Reading Sequence Changes at a Binder Interface: DUF2199 Domain-Containing Protein

The target is a DUF2199 domain-containing protein from Streptomycetaceae, and the binder is a single chain of 84 residues.

Target sequence: MDPERPGFAHPLPHLIGELSPAEQAERVTVDTGAVMVAEGVGNFLKVRLPIRLDDGRTVVHLAWVRLAAEVIEDYTRRVHDGTLEGHRFEGRLGNAIEPWGEELLQAPVLLGGQREEAGGSIRPSEVLDSEHPLLARILRESWPAAFVLGDRDPGRPSDS

Starting binder sequence, which serves as the reference: MKELTFEDLKEILKDLVKKSKNETAKKMYKESGGNFKSPKELKEIAEELLKSKKDSPKQRILYYIFLSMLDQFAENGTVRFPLP

Everything below is computed, not measured: the effect of each sequence change is inferred from how a structure prediction model rates the resulting interface.

The first variant carries two substitutions, R to S at position 60 and P to A at position 84. In the reference, the binder's R60 sits on its fourth helix, where it lies against the target's E73 and forms a salt bridge with it. The binder's P84, in the loop at the end of the chain, rests against the target's V79, S121 and I122. The R60S, P84A variant will presumably show weaker predicted binding than the reference. The model does not place either new side chain with confidence, so no new contacts can be read. A likely factor is that serine carries no charge to pair with E73, though the two changes cannot be separated. The reference stays as it was.

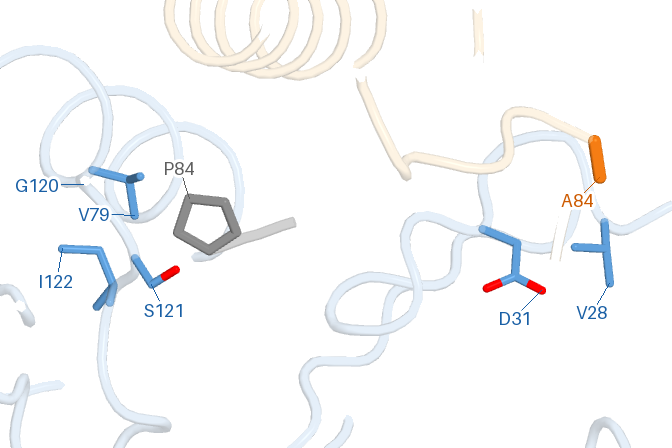
P to A at position 84, with the old side chain in gray, the new one in orange and target residues including V79, S121 and I122 in blue. In every panel, a dashed line is a polar contact in that particular model; the discussion ignores those that don't recur across predictions.

The second variant combines R to E at position 60 with Y to L at position 64. R60 again starts from its salt bridge with the target's E73. Y64, one turn further along the same helix, lies against the target's T76, R77 and H80. The variant's predicted binding to the target underperforms the reference. Neither new residue settles into a trustworthy position in the model. Glutamate would bring a negative charge towards the negative E73, which probably hurts, but the loss of the tyrosine may contribute as well. The starting design remains the reference.

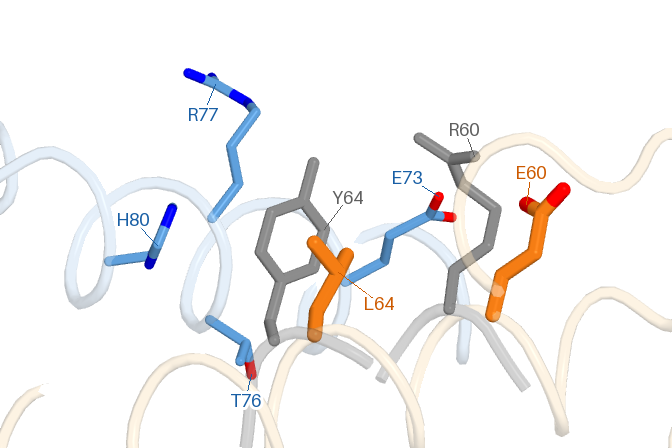
R to E at position 60 and Y to L at position 64, near target residues E73, T76, R77 and H80.

The third variant has I to E at position 61 and L to V at position 83. The binder's I61, on the fourth helix, touches the target's I72 and E73. L83, in the final loop, contacts the target's T32 and also shares a backbone-to-backbone hydrogen bond with it. Should the binder carry both substitutions, its affinity for the target is predicted to fall. The computed structure is too uncertain to show what E61 and V83 touch. One plausible cause is that a charged side chain replaces a greasy one beside I72; how much the change at 83 adds is unknown. Neither substitution is kept.

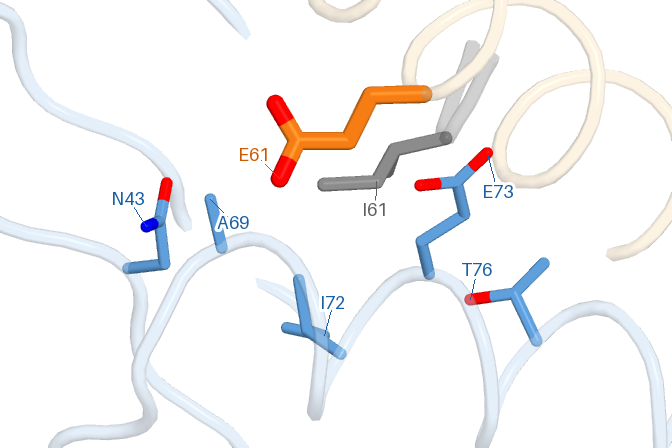
I to E at position 61, near target residues A69, I72, E73 and T76.

The fourth variant makes one change, I to P at position 61, so whatever happens belongs to this position. The residue being replaced is the same isoleucine that contacts the target's I72 and E73. The I61P variant will presumably show weaker predicted binding than the reference. The model gives no dependable placement for P61. Proline fits poorly within a helix, so the substitution may disturb the helix as well as remove the isoleucine side chain. I61 stays in the reference.

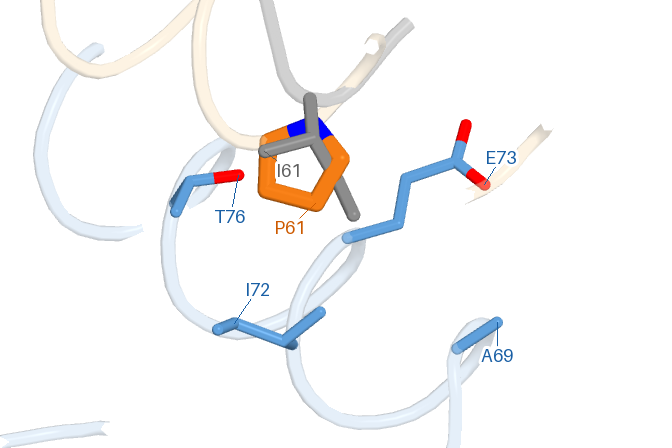
I to P at position 61, near target residues A69, I72, E73 and T76.

The fifth variant pairs F to R at position 81 with L to A at position 83. F81 belongs to the binder's second strand and L83 to the loop that follows; both side chains rest against the target's T32, and L83 also has its backbone hydrogen bond there. The predicted binding of this variant to the target underperforms the reference. No reliable contacts emerge for R81 or A83. The pair replaces an aromatic side chain with a charged one and a large side chain with a small one, so less nonpolar surface probably covers T32. Which change matters more is not resolved, and the reference is unchanged.

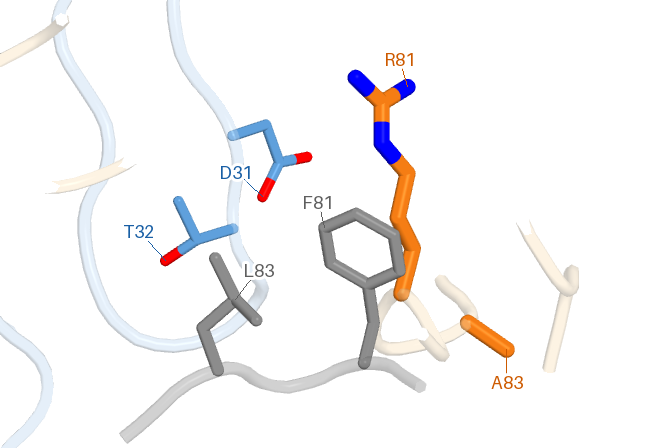
F to R at position 81 and L to A at position 83, near target residues D31 and T32.

The sixth variant joins I to R at position 61 with Y to W at position 64. On the fourth helix of the reference, I61 meets the target's I72 and E73, while Y64 meets T76, R77 and H80. Should the binder carry this pair, its affinity for the target is expected to fall. Neither R61 nor W64 can be located with confidence. Arginine could in principle attract E73, but it also puts a charge where a nonpolar side chain faced I72, which may be the larger effect. The tryptophan is a second possible cause. The reference carries forward without either change.

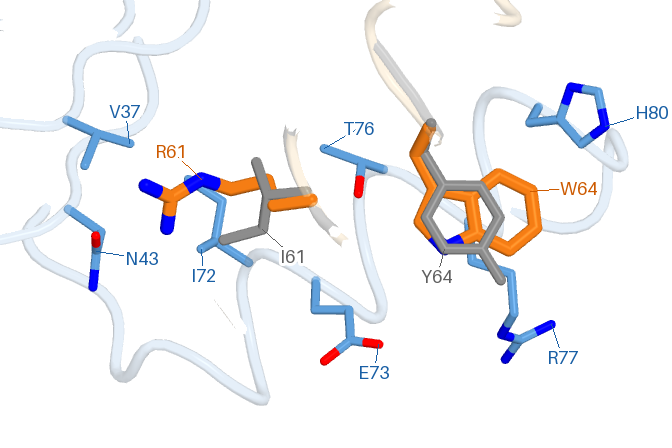
I to R at position 61 and Y to W at position 64, near target residues I72, E73, T76, R77 and H80.

The seventh variant trims two leucines, with L to A at positions 67 and 83. L67 lies on the fourth helix against the target's H80. L83 covers T32 from the final loop and hydrogen-bonds to it through its backbone. This variant will presumably show weaker predicted binding than the reference. The model leaves both alanines without a well-defined set of contacts. Alanine is much smaller than leucine, so lost nonpolar contact is a reasonable explanation, shared between two sites that this variant cannot tell apart. Both leucines stay.

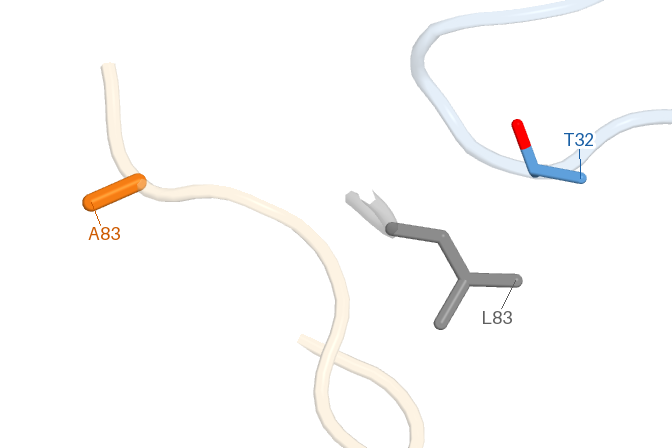
L to A at position 83, near target residue T32.

The eighth variant is a fine test of a single site: Y to F at position 64. The two side chains are nearly the same, except that phenylalanine lacks tyrosine's hydroxyl group. In the reference, Y64 touches the target's T76, R77 and H80. The Y64F variant's predicted binding to the target underperforms the reference. F64 has no clearly resolved contacts in the model. Since the aromatic ring is retained, the polar hydroxyl is the likely missing piece. Y64 remains in place.

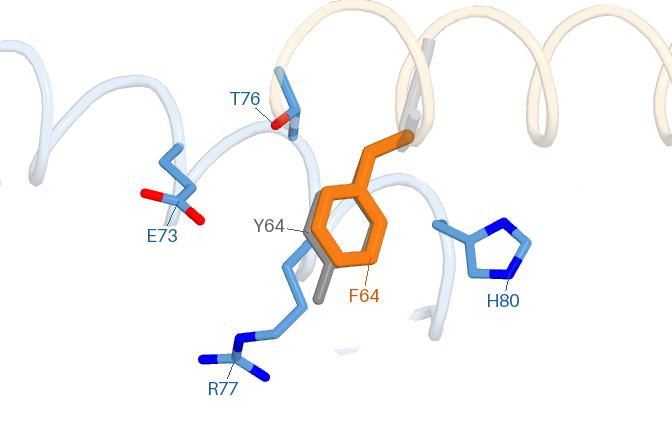
Y to F at position 64, near target residues E73, T76, R77 and H80.

The ninth variant changes Q to M at position 59 and L to R at position 62, both on the fourth helix. Q59 has no lasting contact with the target, while L62 lies against the target's V30. Should the binder carry this pair, its affinity for the target is predicted to rise. M59 still has no steady contact, and R62 keeps its neighbor V30. Elsewhere, the binder's D71 gains a hydrogen bond to the target's H80. That extra bond may contribute, but the contacts do not show which substitution deserves credit. M59 and R62 both enter the new reference.

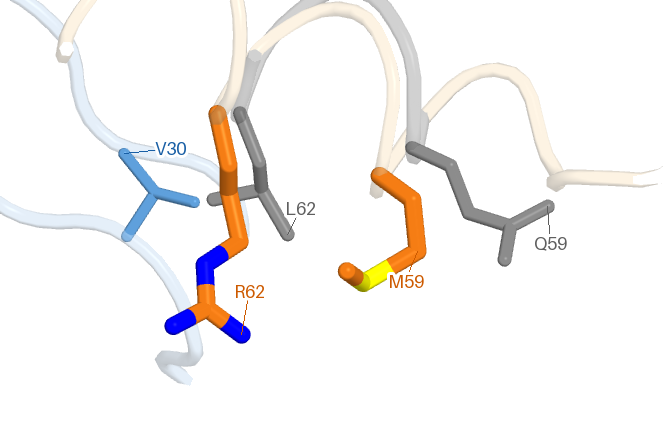
Q to M at position 59 and L to R at position 62, near target residue V30.

The tenth variant adds K to F at position 58 and Y to K at position 64. K58 sits on the fourth helix, touching the target's T29 and forming a salt bridge with E39. Y64 now contacts E73 as well as T76, R77 and H80. The variant will presumably show far weaker predicted binding than the reference. The model cannot settle on positions for F58 or K64. A lysine at 64 would place a positive charge near the target's R77, which could cause repulsion, though the change at 58 may share the blame. The reference keeps K58 and Y64.

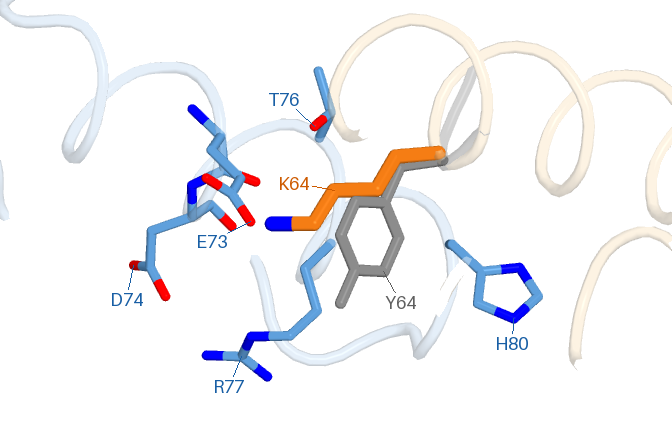
Y to K at position 64, near target residues E73, T76, R77 and H80.

The eleventh variant has K to D at position 58 and S to K at position 68. K58 starts from the same contact with T29 and salt bridge with E39. S68, further along the helix, only grazes the target's V79 and H80. The variant's predicted binding to the target underperforms the reference. No firm contacts can be assigned to D58 or K68. Aspartate would set a negative charge near the negative E39, a probable penalty, although the effect of K68 is not isolated. Neither change is adopted.

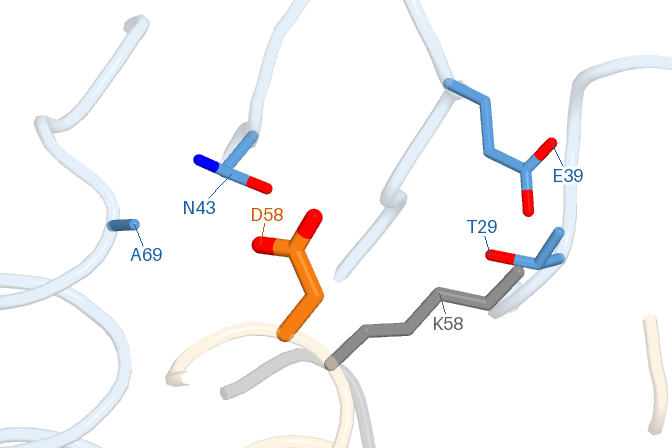
K to D at position 58, near target residues T29 and E39.

The twelfth variant makes one substitution, P to T at position 57, at the start of the region of the fourth helix that meets the target. In the reference, P57 makes only slight contact with the target's E73. Should the binder carry P57T, its affinity for the target is predicted to rise by a large margin. T57 now sits against both A69 and E73. This closer contact probably accounts for part of the gain, and with only one change, the gain belongs to this position. T57 joins M59 and R62 in the reference.

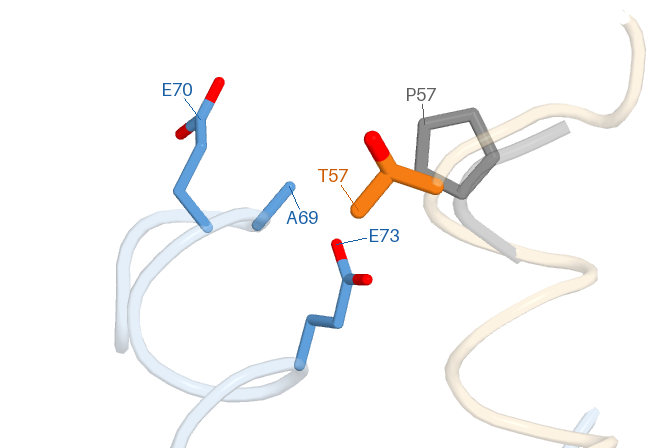
P to T at position 57, near target residues A69, E70 and E73.

The thirteenth variant combines K to D at position 21 with K to V at position 58. K21 is in a loop with no steady contact with the target. K58 lies along the target's E39 and holds a salt bridge with it. The variant is predicted to show stronger binding than the reference. D21 still touches nothing on the target, while V58 gives up the salt bridge and rests against V37 instead. Valine and V37 are both nonpolar, so their contact may outweigh the lost charge pair, but a part played by D21 cannot be ruled out. Both D21 and V58 are carried forward.

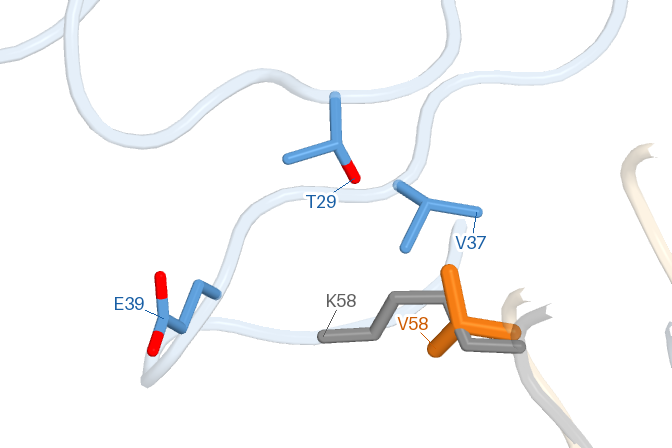
K to V at position 58, near target residues T29, V37 and E39.

The fourteenth variant replaces P with W at position 82, in the final loop, where P82 lies against the target's G33. The P82W variant's predicted binding to the target falls far short of the reference. W82 contacts A34 instead of G33, and other contacts disappear: the binder's Y64 no longer touches E73, and L83 loses both its side-chain contact and its backbone hydrogen bond with T32. Tryptophan is far bulkier than proline, so it has probably pushed its neighbors out of place. P82 stays.

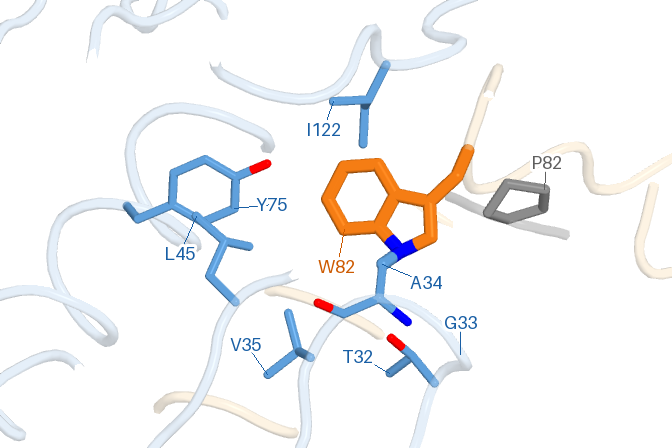
P to W at position 82, near target residues T32, G33, A34 and I122.

The fifteenth variant has L to K at position 67, on the fourth helix, where L67 lies against the target's H80. Should the binder carry L67K, its affinity for the target is predicted to fall by a large margin. K67 still touches H80 and even gains a hydrogen bond to it. The contacts therefore do not explain the drop, and they show that an added hydrogen bond need not mean a better predicted interface. L67 stays.

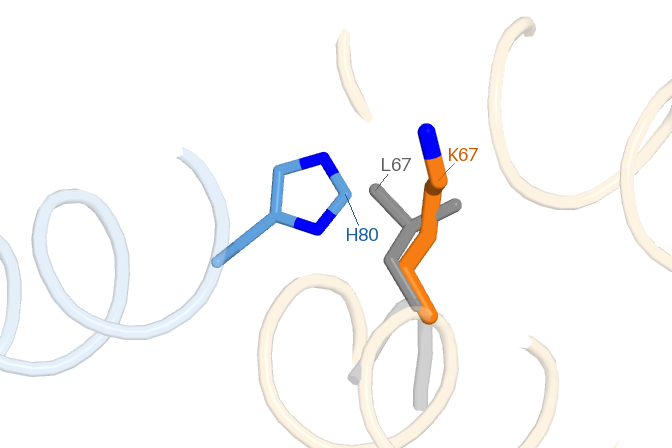
L to K at position 67, near target residue H80.

The overall best is the thirteenth variant, which carries K21D, P57T, K58V, Q59M and L62R. Its binding is predicted to be far stronger than that of the starting design.

Final binder sequence: MKELTFEDLKEILKDLVKKSDNETAKKMYKESGGNFKSPKELKEIAEELLKSKKDSTVMRIRYYIFLSMLDQFAENGTVRFPLP

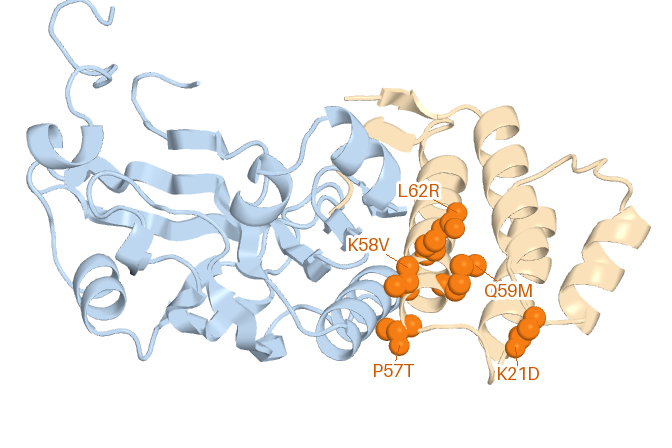
The whole final complex, with the target in pale blue, the binder in pale orange and the side chains that differ from the start as orange spheres.

Taken together, the predictions favor a binder that lays one helix along the target's 69 to 80 stretch and tucks its final loop around T32 and G33. On the helix, position 64 wants tyrosine: removing only its hydroxyl lowers predicted binding, and leucine, tryptophan and lysine also fare worse, though each came with another change. Position 61 favors isoleucine against I72 and E73; proline alone lowers the prediction there, and glutamate and arginine do worse in pairs. Position 67 favors leucine beside H80, since lysine alone is much worse and alanine is worse in a pair. Position 60 appears to want a positive charge facing E73, although serine and glutamate were both tried only alongside other changes.

Position 57 gives the clearest gain, with threonine reaching A69 and E73. Position 58 seems to suit a modest nonpolar side chain near V37, while aspartate and phenylalanine appear in weaker pairs. Arginine is tolerated at 62 next to V30, but its own contribution is unknown, as are those of M59 and D21.

In the final stretch, proline at 82 is favored over bulky tryptophan. F81, L83 and P84 look worth keeping for their contacts with T32, V79 and I122, but their replacements were tested only in combination. Overall, the predictions advise against placing like charges together near E73 or E39, putting charge at position 61, or crowding the loop by G33.